Interface mutations in a minibinder against a glutaredoxin family protein

The binder covers a mostly helical surface on its target, a glutaredoxin family protein from a Planctomycetota bacterium. One target helix presents acidic side chains at one end and hydrophobic ones at the other, bordered by loops and by a glutamate from another helix. The binder, 91 residues long, meets this surface with its second and third helices.

Target sequence: MIPQTVAGVLYSRRGCHLCEQAEDLVAVLMPAVVIRDVDAEPATRMRYGDRVPVLEVDGAVVMEGRFDERALAAWLAVRTTTRG

Starting binder sequence: SEEIRRRIREIEREVERVVREVEERGLDDSPLGRRLRVIKERLFGKLRALKRAVTDARKENWIRVRRDAIGLFRWYSRILERLRELLAALQ

The predicted pose of the binder on its target:
């Protein structure tokens, strides 16, 4: 019943309130996700800098901005069911 | 004011209990242990700020202080619940 560990990247910025919430949530729901500084590279800053926090899985943005625990859990549940 | 301070103490105790369990299971240097330290540092910082806000609260900002406290308690109660579930799943 527990879904497989989902890998991915959470783009974040220090001092960002919404980013802190996303980091907390990912830490407990998606332990395989790596947290990266959105400003560490110009390309990611240009792409995601105004959108952080941004959760990217398999090259696609799953959630951004205001993270919601129920929404993220629902996404994880659907992913598990789809992969069967 | 007294209610908010009581809830702060309850959450602080709950966090320390989780930290102790992680230590007892030898998980301090695991990814979980490192993430817990970050969450704890962030939460305790917010609790210190809330304690100051409660102490300085006046009539004109009391509703805001209570609203912020409720939101903080709700968010971290959910985070702690999920953390306990993760710890239980690792057994």
């Amino acid at each position: 019943m527990i879904p497989q560990t989902v890998a991915g990247v959470l783009y974040s910025r220090r001092g960002c309130h919404l980013c802190e919430q996303a980091e907390d949530l990912v830490a407990v729901l998606m332990p395989a996700v790596v947290i990266r500084d959105v400003d560490a590279e110009p390309a990611t800053r240009m792409r995601y800098g105004d959108r952080v926090p941004v959760l990217e899985v398999d090259g696609a943005v799953v959630m951004e901005g205001r993270f919601d625990e129920r929404a993220l859990a629902a996404w994880l549940a659907v992913r598990t069911t789809t992969r069967g | 004011s007294e209610e908010i301070r009581r809830r702060i103490r309850e959450i602080e105790r709950e966090v320390e209990r989780v930290v102790r369990e992680v230590e007892e299971r030898g998980l301090d240097d695991s990814p979980l242990g490192r993430r817990l330290r970050v969450i704890k540092e962030r939460l305790f910082g917010k609790l210190r700020a809330l304690k100051r806000a409660v102490t300085d609260a006046r009539k004109e900002n009391w509703i805001r202080v209570r609203r912020d406290a409720i939101g903080l308690f709700r968010w971290y109660s959910r985070i702690l619940e999920r953390l306990r579930e993760l710890l239980a799943a690792l057994q």

All structures and effects on binding described here are computed, and none has been tested by experiment. Each round mutates the running best binder and is judged against it.

Round 1 puts methionine in place of Arg42 and tyrosine in place of Leu83. Arg42 lies against target Glu20 and forms salt bridges with Glu23 and Asp24, while Leu83 touches target Val28. Predicted affinity is far lower, and the starting design stays. The variant has no reliable placement on the target. Removing a positive charge from the acidic patch is a plausible cause, though the bulkier tyrosine may contribute.

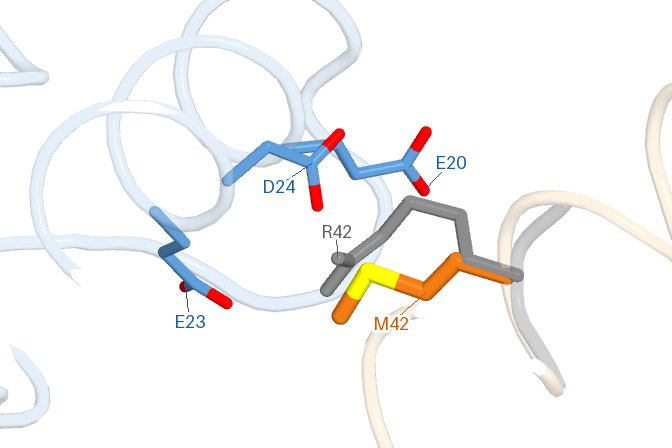
Methionine (orange) in place of binder Arg42 (gray), overlaid on the earlier pose, with target Glu20, Glu23 and Asp24 (blue). Throughout, dashed lines are the polar contacts of just the one model drawn; the text follows the consensus of the predictions, so the two can differ.

Round 2 tries tyrosine in place of Trp75, which rests on target Gln21 and Leu25, and glutamate in place of Leu86, which only grazes target Ala27 and Val28. The pair is expected to hurt binding and is dropped. The modeled arrangement is uncertain, but a smaller ring may cover Leu25 less well, and a carboxylate may suit the hydrophobic patch poorly.

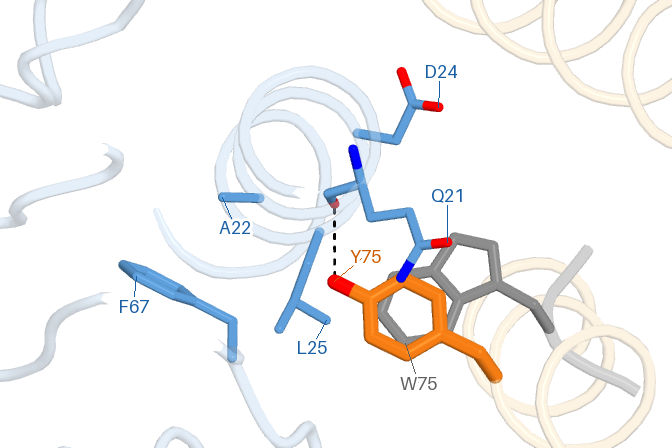
Tyrosine in place of binder Trp75, with target Gln21, Asp24, Leu25 and Phe67.

Round 3 introduces alanine in place of Lys46 and leucine in place of Tyr76. The lysine forms a salt bridge with target Glu20, and the tyrosine lies against target Asp24 and hydrogen-bonds to it. The variant has much lower predicted affinity and is set aside. Its contacts cannot be assigned with confidence, although neither new side chain could supply the polar interaction of the old one.

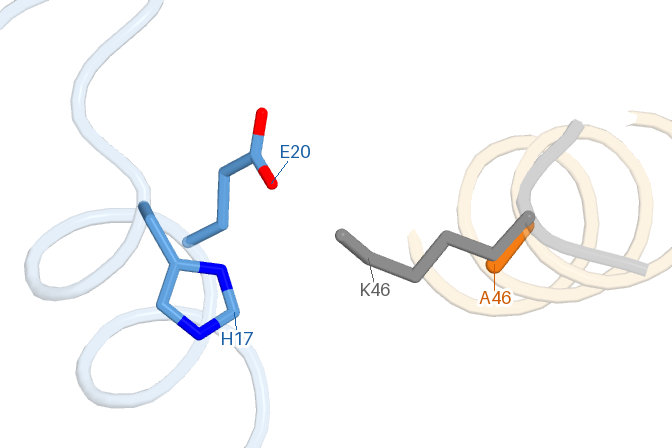
Alanine in place of binder Lys46, overlaid on the earlier pose, with target His17 and Glu20.

Round 4 puts tyrosine in place of Arg78, a salt-bridge partner of target Glu69. Predicted affinity is higher, and Tyr78 enters the running best. The ring packs against target Leu25 as well as Glu69. Elsewhere, binder Arg42 settles against target Asp24, and binder Arg82 loses its own salt bridge to Glu69. Covering the hydrophobic Leu25 may be worth more than these ion pairs, which must compete with water.

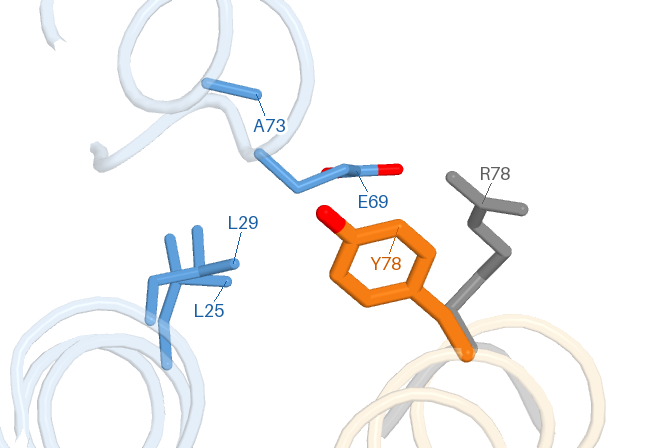
Tyrosine in place of binder Arg78, with target Leu25, Leu29, Glu69 and Ala73.

Round 5 combines methionine in place of Arg74 with phenylalanine in place of Arg82. In the running best, Arg74 forms a salt bridge with target Glu69, and Arg82 lies across target Val28 and Leu29. Together the mutations are expected to hurt binding badly, and neither is kept. No dependable complex emerges, so the lost charge pair and possible crowding by a rigid ring both remain candidate causes.

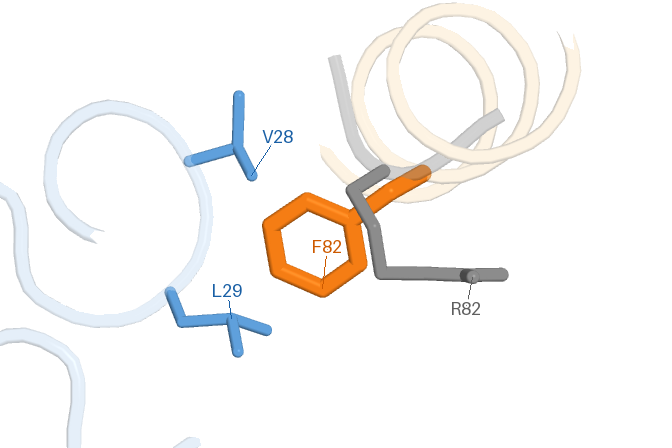
Phenylalanine in place of binder Arg82, overlaid on the earlier pose, with target Val28 and Leu29.

Round 6 tests glutamate in place of Arg35, which touches target Ala27 and Pro31 and hydrogen-bonds to their backbone and that of Val33. Predicted affinity is far lower, so Arg35 stays. The variant's position on the target is unresolved. A glutamate side chain cannot donate hydrogen bonds to backbone carbonyls, and its charge is probably unwelcome near an acidic surface.

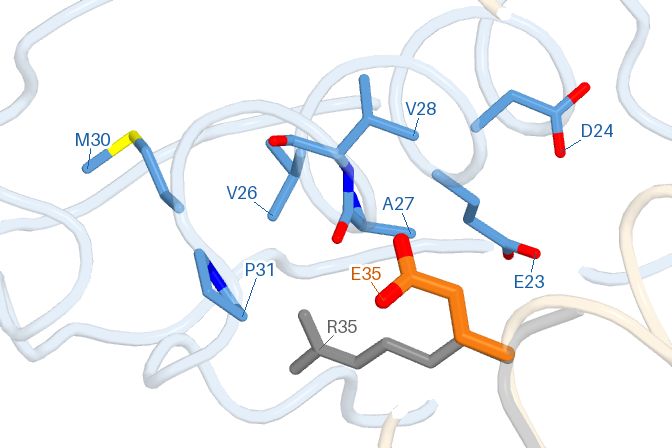
Glutamate in place of binder Arg35, overlaid on the earlier pose, with target Glu23, Asp24, Ala27 and Pro31.

Round 7 puts glycine in place of Arg35, which holds that same target backbone, and histidine in place of Tyr76, the hydrogen-bond partner of target Asp24. The combination is expected to hurt greatly and is discarded. There is no trustworthy model of its interface. Glycine offers no side-chain donor and tends to weaken helices, while histidine may be too short to reach Asp24.

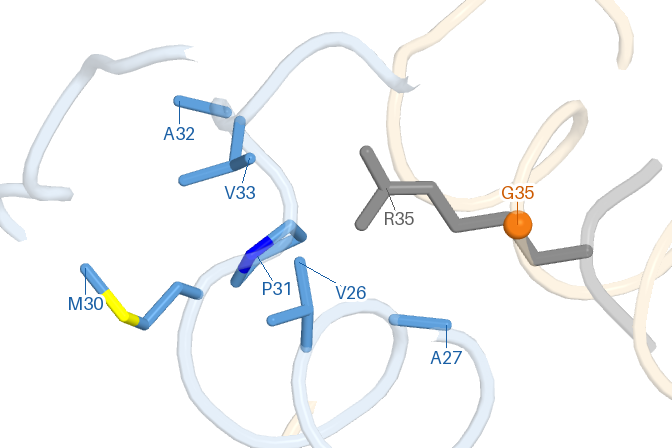
Glycine in place of binder Arg35, with target Ala27, Pro31 and Val33.

Round 8 pairs isoleucine in place of Trp75 with arginine in place of Tyr78. Both rings touch target Leu25, the tryptophan also meeting Gln21 and the tyrosine Glu69. Predicted affinity is about the same, and the running best is retained. Ile75 still contacts Gln21 and Leu25, whereas Arg78 touches only Glu69. Binder Ile39 gains contact with target Asp24, and binder Arg35 lets go of target Pro31 and Val33. Given round 4, isoleucine may be offsetting the loss of the tyrosine, which suggests that an aliphatic side chain can serve at position 75.

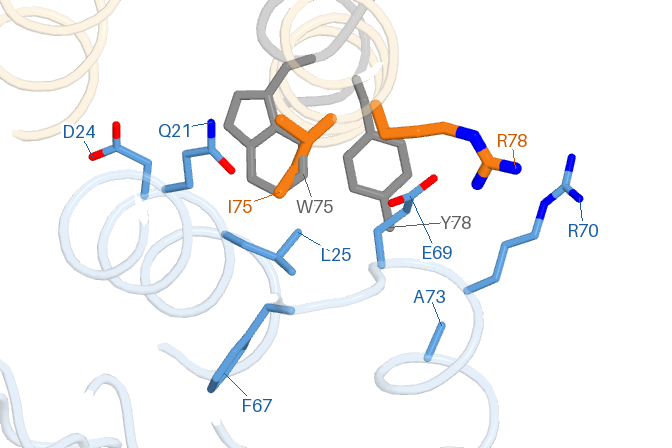
Isoleucine in place of binder Trp75 and arginine in place of Tyr78, with target Gln21, Leu25, Phe67 and Glu69.

Round 9 tries glutamate in place of Tyr78, the ring lying on target Leu25 and Glu69. The result is a much lower predicted affinity, and the tyrosine stays. Glu78 finds no consistent partner. Binder Ile79 loses target Asp24 and Val28, and binder Arg82 also loses Val28, although binder Leu86 picks up target Ile2. Repulsion from Glu69, together with the uncovering of Leu25, probably loosens this helix.

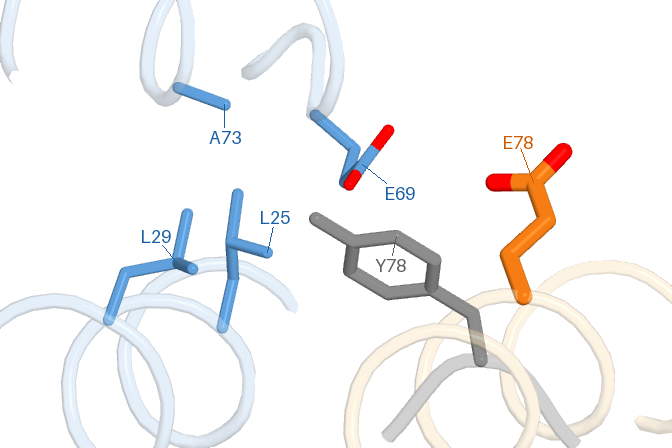
Glutamate in place of binder Tyr78, with target Leu25, Leu29, Glu69 and Ala73.

Round 10 introduces arginine in place of Trp75 and lysine in place of Tyr78, whose rings together cover target Gln21, Leu25 and Glu69. These mutations are expected to hurt severely and are not carried forward. The binder cannot be placed reliably. A likely reading is that Leu25 needs a hydrophobic partner in at least one of these positions, however acidic its surroundings.

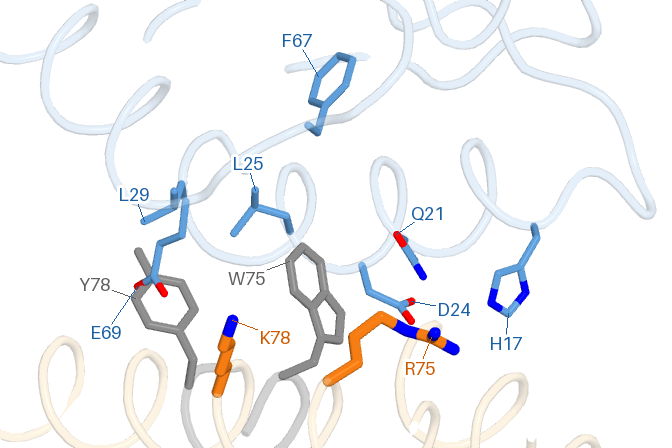
Arginine in place of binder Trp75 and lysine in place of Tyr78, with target Gln21, Leu25, Phe67 and Glu69.

Round 11 puts tryptophan in place of the binder's Pro31, which has no lasting contact with the target, and valine in place of Arg82, which lies on target Val28 and Leu29. Predicted affinity is higher, and both mutations join the running best. Trp31 rests against the target's own Pro31, and Val82 keeps the contacts with Val28 and Leu29. Binder Trp75 now touches target Phe67 and hydrogen-bonds to the backbone of Gln21. Binder Ile39 meets target Asp24, while binder Arg35 loses its bond to target Val33. The gain could come from the new ring contact, from a wholly nonpolar residue on the hydrophobic patch, or from both.

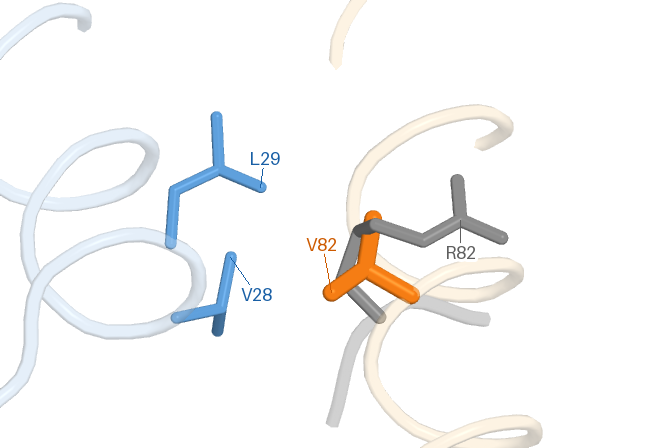
Valine in place of binder Arg82, with target Val28 and Leu29.

Round 12 tests phenylalanine in place of Arg35 and leucine in place of Val82. The arginine touches target Ala27 and Pro31 and bonds to their backbone, and the valine sits on target Val28 and Leu29. With this pair, predicted affinity is far lower, and the running best stands. The binding geometry is uncertain. Phenylalanine's lack of a hydrogen-bond donor would fit the earlier results at position 35, but an effect of the leucine cannot be excluded.

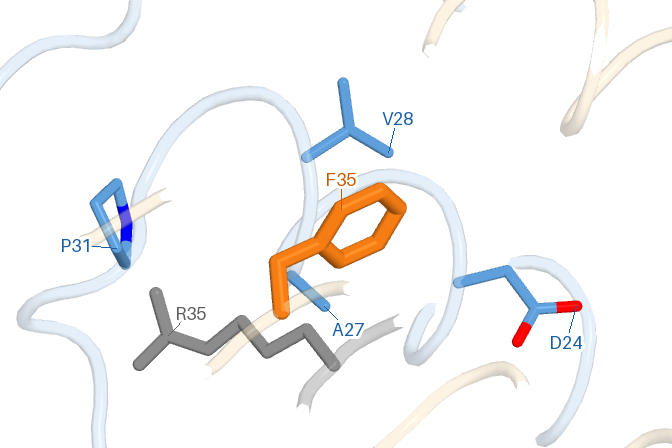
Phenylalanine in place of binder Arg35, with target Asp24, Ala27, Val28 and Pro31.

Round 13 combines arginine in place of Glu85, which has no regular target partner, with isoleucine in place of Leu86, which here touches target Ile2. The changes are expected to hurt binding greatly and are dropped. No convincing complex is obtained, and the sparse contacts of the original residues do not explain so large an effect.

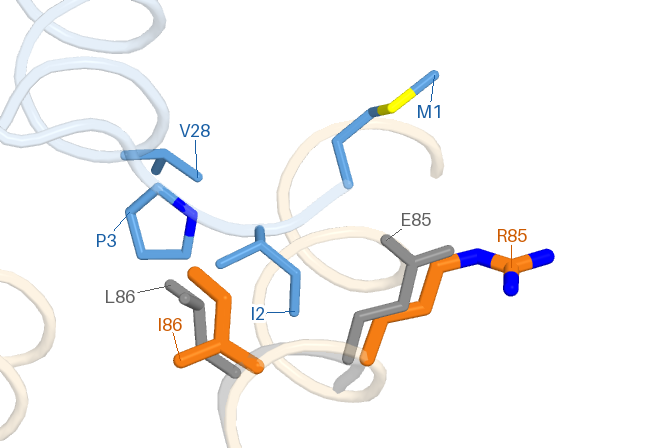
Isoleucine in place of binder Leu86 and arginine in place of Glu85, with target Met1, Ile2, Pro3 and Val28.

Round 14 puts asparagine in place of Arg35, still bonded to the backbone of target Ala27 and Pro31, and methionine in place of Leu83, which contacts target Val28. The pair is expected to help, and the variant becomes the running best. Asn35 keeps the packing and backbone hydrogen bond at Ala27 but does not reach target Pro31. Met83 stays on Val28, where binder Leu86 joins it. A short amide apparently suffices at position 35, and flexible methionine may improve the fit around Val28, though their contributions cannot be separated.

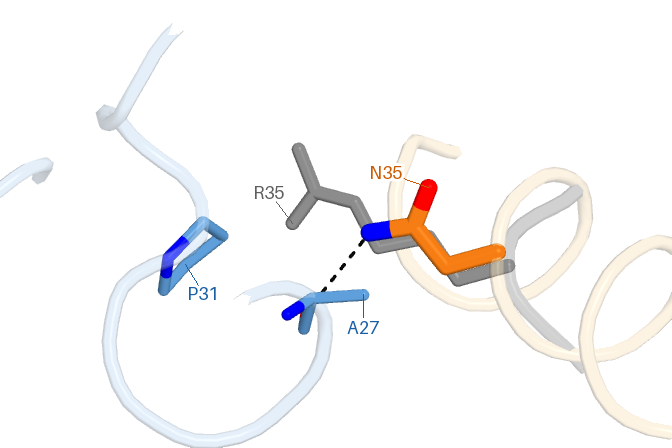
Asparagine in place of binder Arg35, with target Ala27 and Pro31.

Round 15 tries alanine in place of Asn35, which touches target Ala27 and bonds to its backbone. Predicted affinity is much lower, so the asparagine remains. Ala35 still touches Ala27, but the hydrogen bond is gone. Binder Trp75 exchanges its bond to target Gln21 for one to Asp24 and leaves Phe67. Binder Arg42 loses its packing against Asp24, while binder Trp31 gains target Val28. This single mutation suggests that the backbone bond helps to align the wider interface.

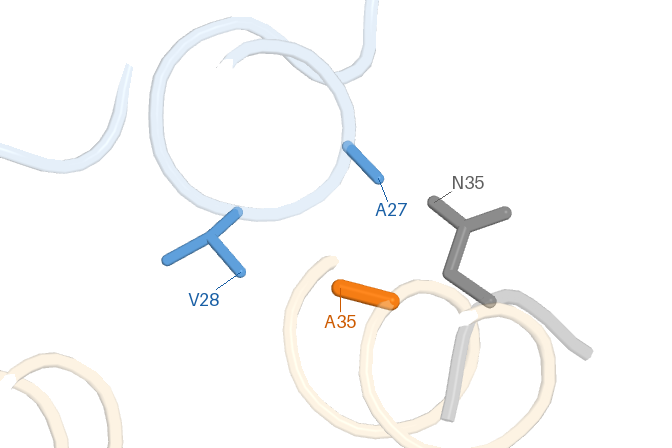
Alanine in place of binder Asn35, with target Ala27 and Val28.

Round 16 introduces histidine in place of Tyr78, which spans target Leu25 and Glu69. This is expected to hurt by a wide margin and is not adopted. His78 reaches only Glu69. Binder Ile39 parts from target Asp24, and binder Trp75 again gives up its Gln21 bond and Phe67 contact on the target for a bond to Asp24. The smaller, more polar ring seems unable to cover Leu25.

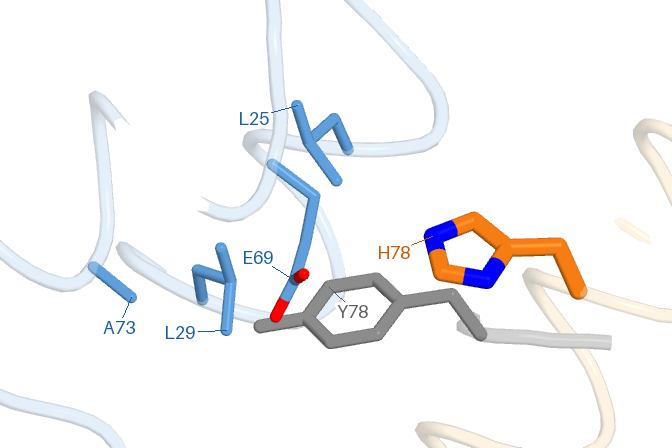
Histidine in place of binder Tyr78, with target Leu25, Leu29, Glu69 and Ala73.

Round 17 puts aspartate in place of Arg42, which lies against target Glu20 and Asp24 and forms salt bridges with Glu23 and Asp24. Far lower predicted affinity follows, and the arginine is kept. The variant has no well-defined position on the target, most likely because a negative charge now faces a cluster of carboxylates.

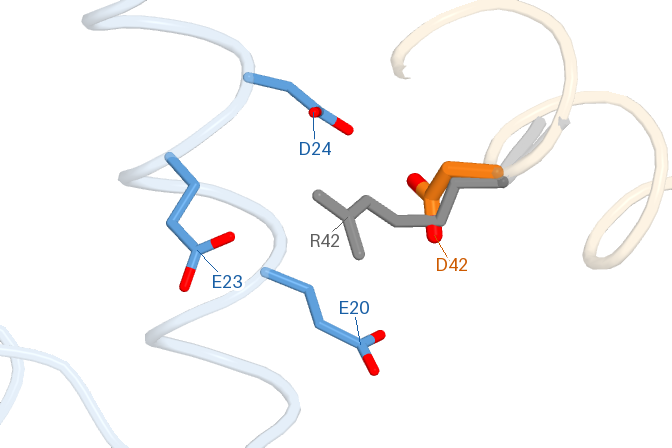
Aspartate in place of binder Arg42, overlaid on the earlier pose, with target Glu20, Glu23 and Asp24.

Round 18 tests phenylalanine in place of Tyr78, the partner of target Leu25 and Glu69. Predicted affinity is essentially unchanged, and the tyrosine stays. Phe78 preserves those contacts and adds target Arg70, while binder Leu86 slips off target Val28. The six-membered ring therefore appears to matter more than the hydroxyl.

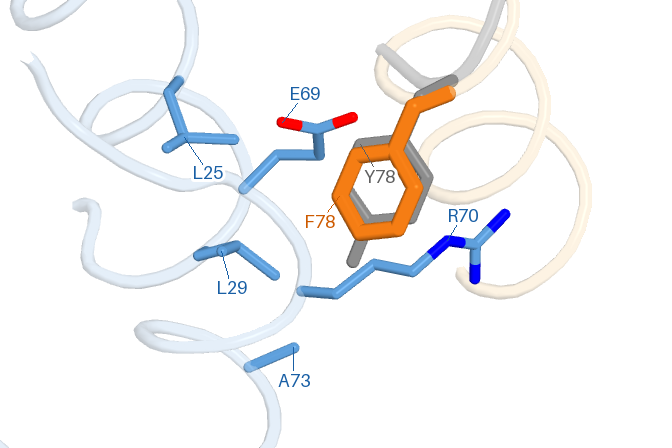
Phenylalanine in place of binder Tyr78, with target Leu25, Glu69 and Arg70.

The best design overall comes from round 14 and differs from the start by Trp31, Asn35, Tyr78, Val82 and Met83. Its predicted affinity is far higher than that of the starting binder, and its interface is modeled with confidence.

Final binder sequence: SEEIRRRIREIEREVERVVREVEERGLDDSWLGRNLRVIKERLFGKLRALKRAVTDARKENWIRVRRDAIGLFRWYSYILEVMRELLAALQ

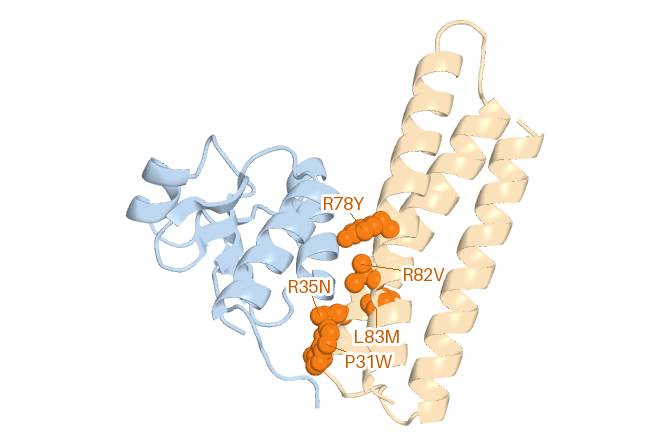
The whole final complex, with the target in pale blue, the binder in pale orange and the side chains that differ from the start as orange spheres.

The predictions favor a binder that meets the target's acidic patch with positive charges and hydrogen-bond donors. Binder Arg42 pairs with target Glu23 and Asp24, Lys46 with target Glu20, and Tyr76 with target Asp24, although only Arg42 is tested alone. At binder position 35 they favor a side chain that can hydrogen-bond to the target backbone at Ala27, as asparagine and arginine do.

Over the hydrophobic patch, the predictions favor nonpolar cover. Tyrosine or phenylalanine suits binder position 78, on target Leu25, alongside a hydrophobic residue such as tryptophan or isoleucine at 75. Binder Ile79, Val82, Met83 and Leu86 gather around target Val28, and binder Trp31 extends the interface to target Pro31. The changes to avoid are acidic residues at binder positions 35, 42 and 78, a side chain without a donor at 35, histidine at 78, and positive charges at 75 and 78 together.